A histidine, flanked by leucines on a helix, stands out in this largely hydrophobic patch because its ring can both pack and form hydrogen bonds. It belongs to the target, an aspartate/glutamate racemase family protein from Alphaproteobacteria, and the binder was a 118-residue nanobody. All structures and binding effects described here were computed, and none was measured in a laboratory.

Target sequence: MNAEARALERGGADLLILATNTMHKLADQMMAGVSVPLLHIADATAAAIRQKGLKNPGLMATAFTMEQAFYTDRLAAAGLCPLVPVAADRAGTHQIIYEELCRDIVNEDSRSRFVAIARRLAERGADCLILGCTEVGMLLDQGNVPVPVFDTTLVHCHAALTAALAG

Starting nanobody: EVQLVESGGGLVQPGGSLRLSCAASDYLSSFIIIGWYRQAPGKGREFVAAISFYDLTLYADSVKGRFTISRDNSKNTVYLQMNSLRAEDTAVYYCAALHKRNLRRIYWGQGTQVTVSS

Folding the sequences together gives this model.
Amino acid sequence: MNAEARALERGGADLLILATNTMHKLADQMMAGVSVPLLHIADATAAAIRQKGLKNPGLMATAFTMEQAFYTDRLAAAGLCPLVPVAADRAGTHQIIYEELCRDIVNEDSRSRFVAIARRLAERGADCLILGCTEVGMLLDQGNVPVPVFDTTLVHCHAALTAALAG
Amino acid sequence: EVQLVESGGGLVQPGGSLRLSCAASDYLSSFIIIGWYRQAPGKGREFVAAISFYDLTLYADSVKGRFTISRDNSKNTVYLQMNSLRAEDTAVYYCAALHKRNLRRIYWGQGTQVTVSS
């Protein structure tokens, strides 16, 4: 850690080393204070969605995130109208995350199920999709989702990196 | 496993141009950042340029104004356009990336040789 900071000081700005160090710090903060980082992530995601002029994010994440009022209320306080999948789709998403994706198992049948859930959200009026945890991003990205995608990990990493560069 | 494959290196005269490519084995949306490092004989690797998923770019002072990093998401490829090449740009150029699923590892390509010689 200190070696990377000293390399940046001696060699000028090295964006990849800065990003790696910033992501290590972020990962440690998430392990230490899960609820506080989750609310910060929601704010950054809402800002990114509003910047694109979008209003109706569908949310795919763990059941905890999709069903907790904190996260969806935070998005609503930012002027958005979040949608979550129906109960069966939330249960299926959660099961795949914990039984497969947290174990680094990538199943193409599960990818097809996630794509179908995202399409159902779009059919219900979602104008974008939030990938609310890293695991959902193992199966979905802009290439297989029919609306703009906001990966909260990437959004949060970008915000942290932008702040580190400004400081 | 994440793989990065560089191409486009070669021999060029001073003042010439080359375009390096880094093809990724995963969607570019899976990488927080992709960039280029170079290593001249007998020297350590030095940062050249990087681009984030949201197009935040940074360049080493020695290449600003001459090199441009860009990406093509449809080809999962990042490019380094190198103009006004100088002898001191001679090096092996490596693509490097930070993947969102492994925040503690930098993935490296095999390198492509750029030689600037009269």
């Amino acid at each position: 850690m200190n070696a990377e900071a000293r390399a940046l000081e001696r060699g000028g700005a090295d964006l990849l080393i800065l990003a790696t160090n910033t992501m290590h710090k972020l990962a440690d903060q998430m392990m230490a204070g899960v609820s506080v980082p989750l609310l910060h992530i929601a704010d950054a995601t809402a800002a990114a969605i509003r910047q694109k002029g979008l209003k109706n994010p569908g949310l795919m994440a763990t059941a905890f995130t999709m069903e907790q009022a904190f996260y969806t209320d935070r998005l609503a306080a930012a002027g958005l109208c979040p949608l979550v999948p129906v109960a069966a789709d939330r249960a299926g998403t959660h099961q795949i995350i914990y039984e497969e994706l947290c174990r680094d198992i990538v199943n193409e049948d599960s990818r097809s199920r996630f794509v179908a859930i995202a399409r159902r959200l779009a059919e219900r009026g979602a104008d974008c999709l939030i990938l609310g945890c890293t695991e959902v991003g193992m199966l979905l990205d802009q290439g297989n989702v029919p609306v703009p995608v906001f990966d909260t990990t990437l959004v949060h990493c970008h915000a942290a990196l932008t702040a580190a560069l400004a400081g | 496993e994440v793989q990065l494959v560089e191409s486009g290196g070669g021999l060029v005269q001073p003042g010439g141009s080359l375009r390096l490519s880094c093809a990724a084995s995963d969607y570019l949306s899976s990488f927080i950042i992709i960039g280029w490092y170079r290593q001249a004989p007998g020297k350590g690797r030095e940062f050249v340029a990087a681009i984030s998923f949201y197009d935040l770019t940074l360049y080493a002072d020695s290449v600003k104004g001459r090199f441009t990093i860009s990406r093509d998401n449809s080809k999962n490829t990042v490019y380094l356009q190198m103009n006004s090449l100088r002898a001191e740009d001679t090096a092996v150029y490596y693509c490097a990336a930070l993947h969102k699923r492994n925040l503690r590892r930098i993935y490296w390509g095999q390198g492509t040789q750029v030689t600037v010689s009269s």

Numbering runs sequentially along each chain rather than following an antibody scheme. Mutations always refer to the nanobody, and each step was compared with the incumbent, the best design up to that point. The first incumbent, the starting nanobody, had no reliable modelled position on the target.

## Step 1: Y27I+F31N

Y27I+F31N was predicted to bind worse. Two aromatic side chains in CDR1 gave way to smaller ones, but neither design docked convincingly, so no contacts could explain the drop.

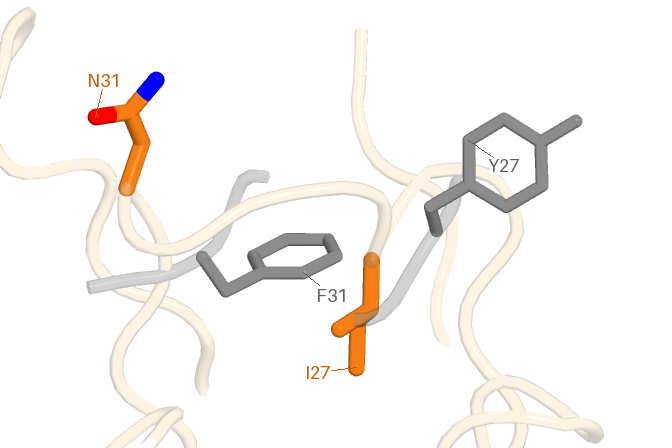
Y27I+F31N, with the old binder laid onto the new pose, old side chains gray and new ones orange; target residues, blue in close-ups, are too distant to appear. Each close-up shows one of several predicted models, with close polar atoms joined by dashes; the text counts only contacts that most of the models share.

## Step 2: L58F+L103I

With L58F+L103I, the modelled interaction got weaker. CDR2 gained an aromatic ring and CDR3 a β-branched side chain. The placement remained uncertain, leaving the cause unknown.

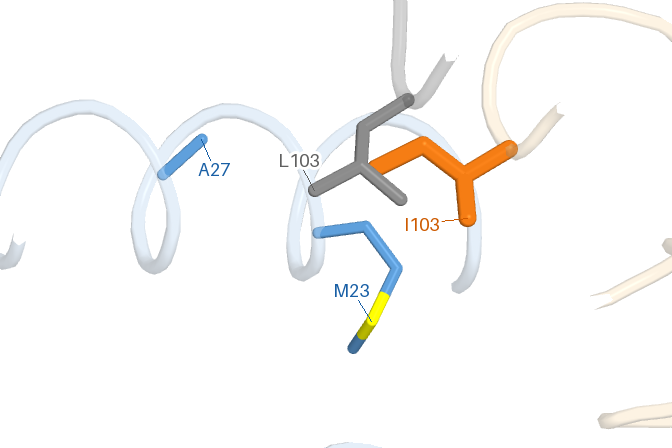
L103I with target M23 and A27.

## Step 3: K100R+I106A

K100R+I106A also weakened the modelled interaction. These CDR3 mutations kept a positive charge and trimmed a hydrophobic side chain, again without yielding a trustworthy complex to interpret.

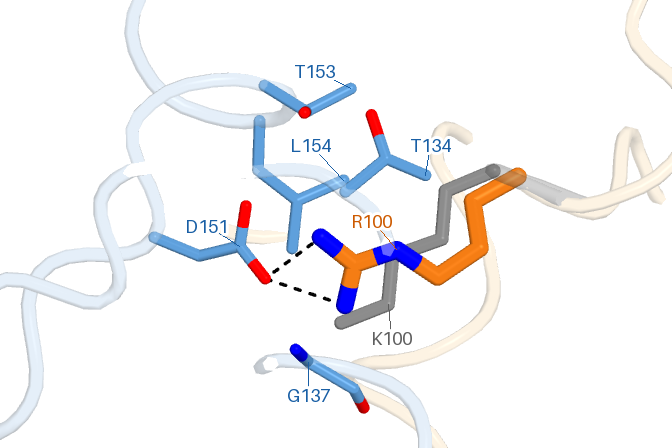
K100R with target T134, G137, D151, T153 and L154.

## Step 4: S52D

S52D was predicted to bind far better and became the incumbent. The nanobody now settled into a defined position, with D52 in CDR2 hydrogen bonding to the target's H158 and packing against it. Aspartate reaches slightly farther than serine and offers a carboxylate to the histidine ring, which plausibly anchored the loop.

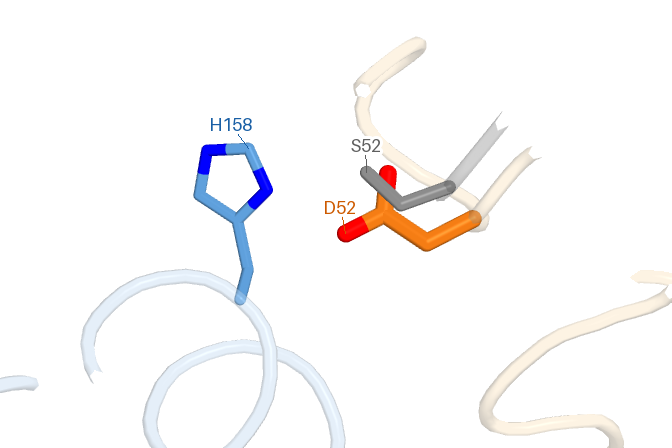
S52D with target H158.

## Step 5: L56W+R101K

L56W+R101K made the modelled interaction far weaker, and the docking became unreliable. In CDR2, L56 had rested on target L161 and L165. In CDR3, R101 had formed a salt bridge with target D104 and lain against target T134 and M138. Tryptophan may have been too bulky, or lysine may have lacked arginine's reach and hydrogen-bonding capacity.

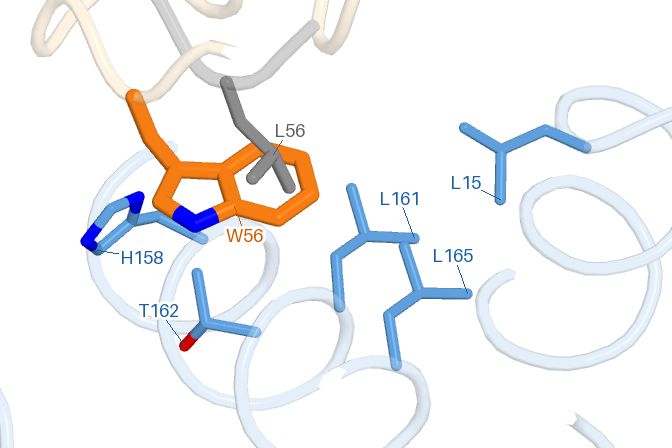
L56W with target L15, H158, L161, T162 and L165.

## Step 6: I106L

I106L left predicted binding about the same, and the incumbent stayed. Isoleucine in CDR3 had packed against target L16, while leucine only grazed target L16 and T20. The position seemed to tolerate either isomer.

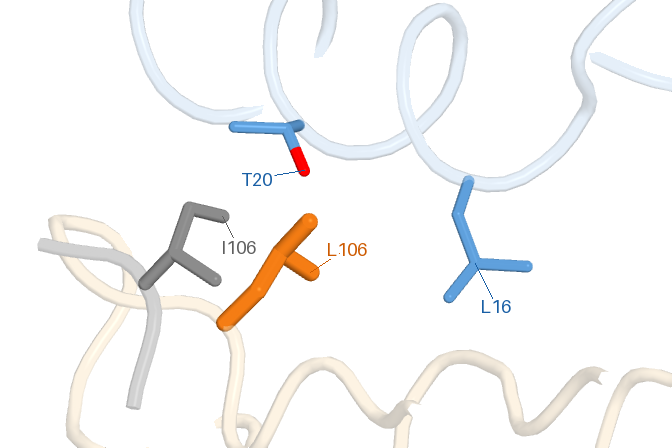
I106L with target L16 and T20.

## Step 7: I32M+R104V

I32M+R104V was predicted to bind far worse, with no dependable placement. I32 in CDR1 had nestled among target M23, T153, L154 and C157, and the nanobody's R104 in CDR3 had paired with target D28. Flexible methionine may have fitted less snugly, and valine could not form a salt bridge, but the two effects could not be separated.

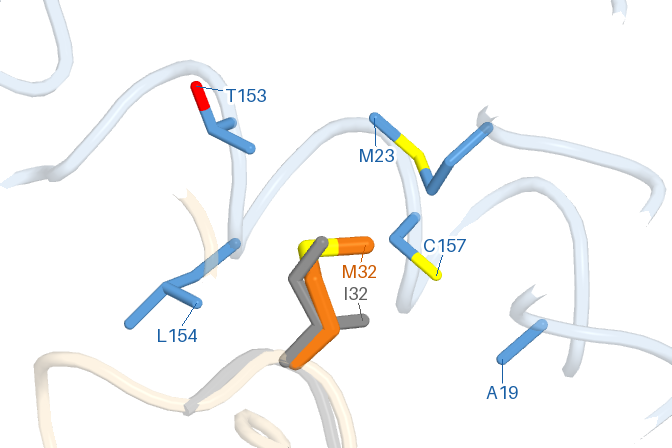
I32M, with the variant laid onto the earlier design's pose, near target A19, M23, T153, L154 and C157.

## Step 8: D52Q

D52Q alone made the modelled interaction far weaker. The defined arrangement, in which D52 bonded to target H158, dissolved. Glutamine can hydrogen bond too, but it is longer and neutral, so aspartate's length, charge or both probably mattered.

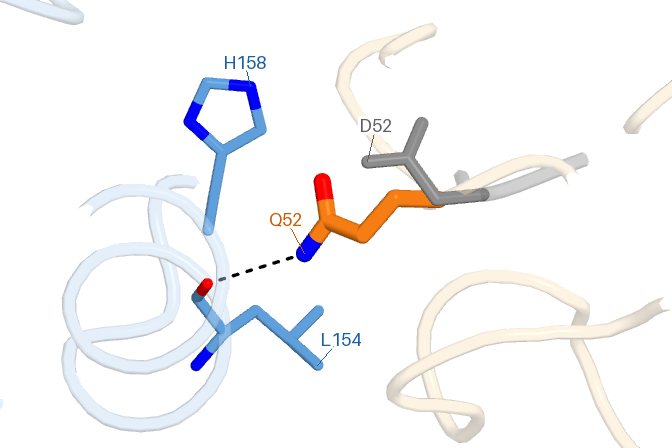
D52Q with target L154 and H158.

## Step 9: S30F+L98F

For S30F+L98F, the prediction was worse binding. S30 in CDR1 had lacked a consistent partner, whereas F30 reached target G137 and D141. In CDR3, F98 kept leucine's packing on target A19 and T20 and added target M23. However, the nanobody shifted: its I33 left target L15 and L16, and its framework Y37 lost a hydrogen bond to target D14. The larger rings apparently gained local contacts at the expense of the overall fit.

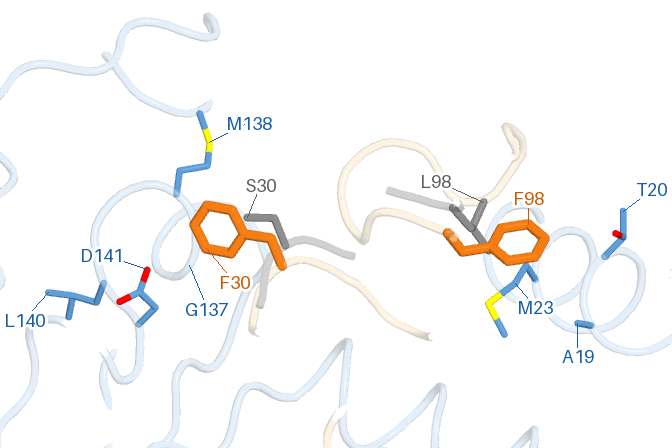
S30F+L98F with target A19, T20, M23, G137, M138, L140 and D141.

## Step 10: D52I+A97G

The modelled interaction got far weaker with D52I+A97G. Isoleucine could not replace the hydrogen bond to target H158 and found no lasting contact, while glycine in CDR3 gave up alanine's light touch on target L16. The nanobody moved, bringing its F53 onto target C157 but pulling framework Y37 and F47 off target D14. Losing aspartate was the likelier cause, given step 8, although glycine may have contributed.

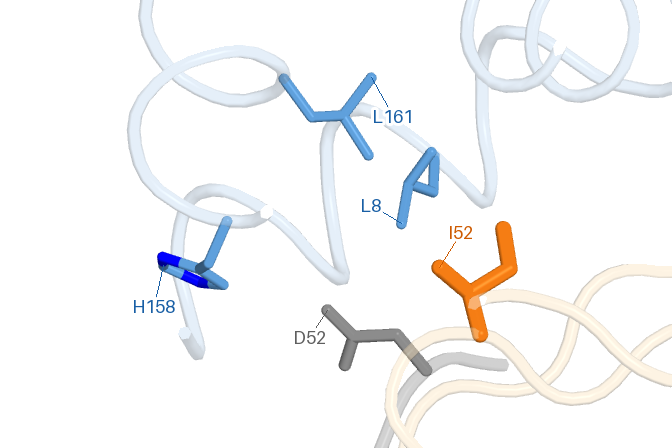
D52I with target L8, H158 and L161.

## Step 11: I33V+I106L

I33V+I106L was predicted to bind better, and both mutations were carried forward. V33 in CDR1 still packed on target L15 and L16, and L106 on target L16. The nanobody's L58 gained contact with target D14, while its R104 lost the salt bridge to target D28, evidently a dispensable one. Since I106L alone had been neutral, the gain probably came from valine, alone or together with leucine. One fewer carbon may have let the surfaces sit closer.

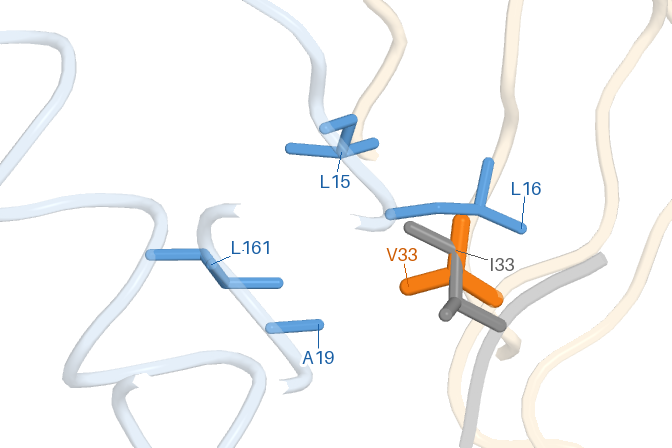
I33V with target L15, L16, A19 and L161.

## Step 12: I32F+Y54L

I32F+Y54L gave a far weaker modelled interaction and no credible docking. I32 had contacted target M23 and C157, and Y54 in CDR2 had covered target L154, V155 and H158. Phenylalanine may have crowded the first spot, or leucine may have covered too little of the second.

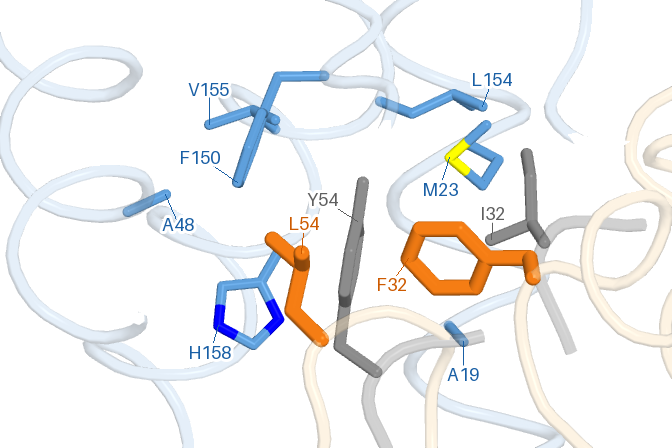
I32F+Y54L with target A19, M23, A48, F150, L154, V155 and H158.

## Step 13: Y27W+L106Y

With Y27W+L106Y, the modelled interaction got stronger, and this variant became the incumbent. Y27 had touched only target D141, whereas the broader W27 also spread over target L139 and L140. Y106 kept the packing on target L16, extended it to target T20, and hydrogen bonded to both T20 and the L16 backbone. Framework F47 also reached target A13. Both new rings plausibly helped, though neither was tested alone.

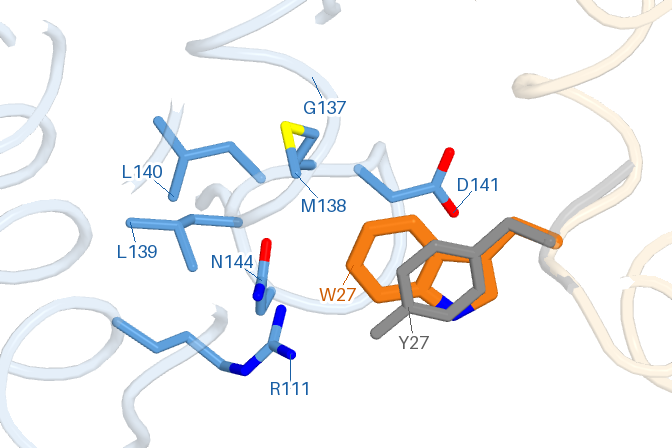
Y27W with target R111, G137, M138, L139, L140, D141 and N144.

## Step 14: K100Y

K100Y was predicted to bind far worse, and the nanobody no longer docked reliably. K100 in CDR3 had lain along target T134 and formed a salt bridge with target D151. Tyrosine removed the charge and put a rigid ring in place of a flexible chain, either of which could explain the loss.

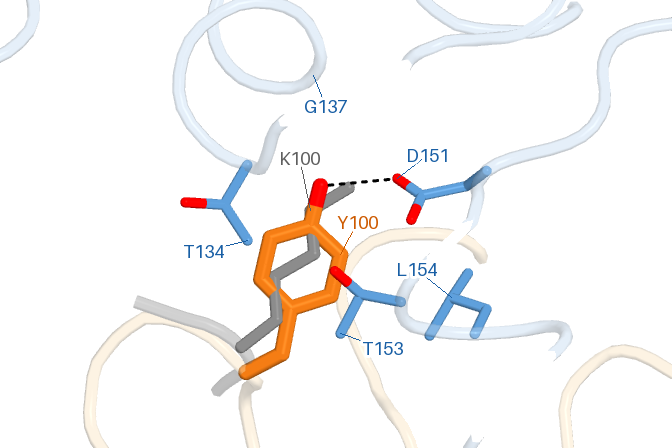
K100Y with target T134, G137, D151, T153 and L154.

## Step 15: D52L+L58N

D52L+L58N left the modelled interaction far weaker. L52 abandoned target H158 for L15. L58 had spanned target A13, D14, L15 and L165, but the polar N58 met only target G12 and L15. As the nanobody shifted, its F47 reached target L16 and its F53 reached target H158 and L161, yet V33 lost target L15 and Y37 lost target D14. The new packing apparently could not replace the old anchors.

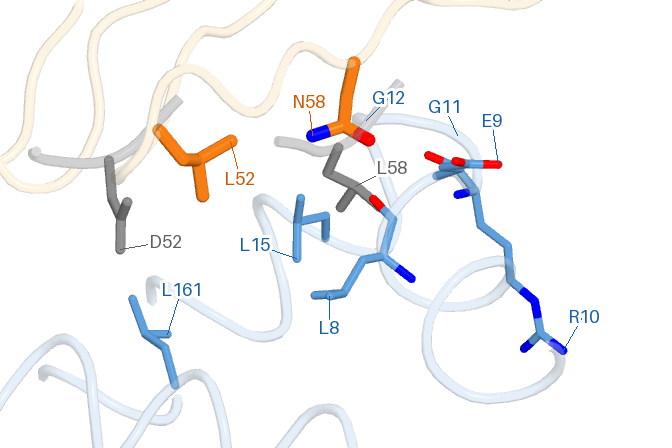
D52L+L58N with target L8, E9, R10, G11, G12, L15 and L161.

## Step 16: V33I+L58I

V33I+L58I was predicted to bind worse. I33 kept target L15 but lost L16, and I58 kept target L15 and L165 but lost A13 and D14. Framework F47 picked up target G12, while both it and Y37 came off target D14. The extra carbon at 33 or the altered branching at 58 may have nudged the framework away.

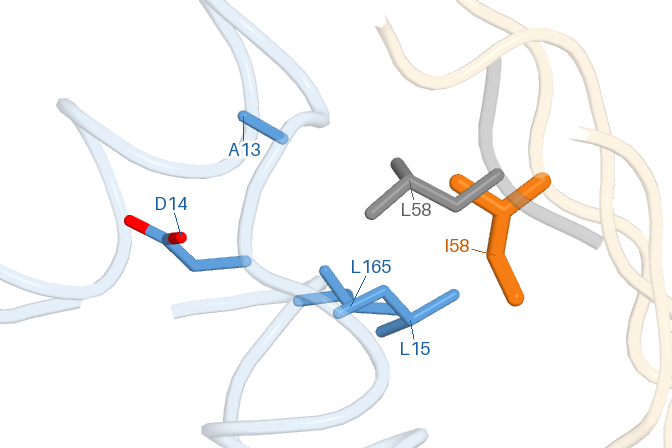
L58I with target A13, D14, L15 and L165.

## What the predictions favor

The best design came from step 13 and carried Y27W+I33V+S52D+I106Y. It was predicted to bind far better than the start, with a confidently modelled interface.

Final nanobody: EVQLVESGGGLVQPGGSLRLSCAASDWLSSFIVIGWYRQAPGKGREFVAAIDFYDLTLYADSVKGRFTISRDNSKNTVYLQMNSLRAEDTAVYYCAALHKRNLRRYYWGQGTQVTVSS

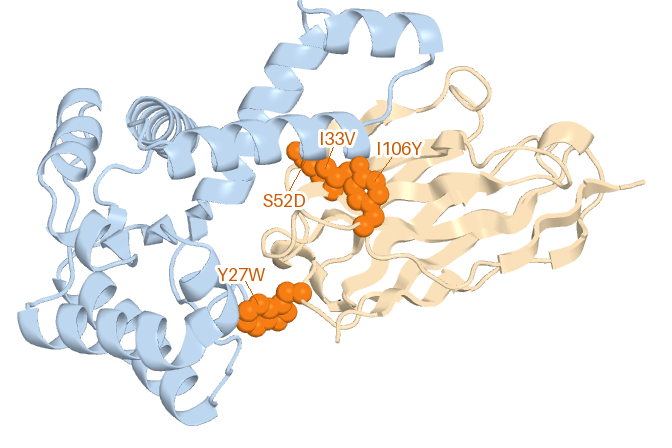
The whole final complex, with the target pale blue, the binder pale orange and side chains that differ from the start as orange spheres.

The predictions most clearly favor aspartate at nanobody position 52, facing target H158, and a positive, flexible lysine at 100, facing target D151. Single mutations supported both. The best design also used R101 against target D104 and E135, and framework Y37 to hydrogen bond with target D14.

Around these polar anchors, the models favor moderately sized aliphatic side chains on the nanobody: I32 against target M23 and C157, V33 against target L15 and L16, L56 against target L161 and L165, L58 across target A13 to L15, and L98 against target A19 and T20. Aromatics suited selected places, with W27 over target L139 to D141, Y54 along the helix bearing H158, and Y106 bonding to target L16 and T20. These preferences are less certain because they rest largely on paired mutations.

The predictions argue against replacing D52 or K100 with neutral residues, adding bulk at 32, 33, 56 or 98, and accepting new contacts that pull the framework off target D14.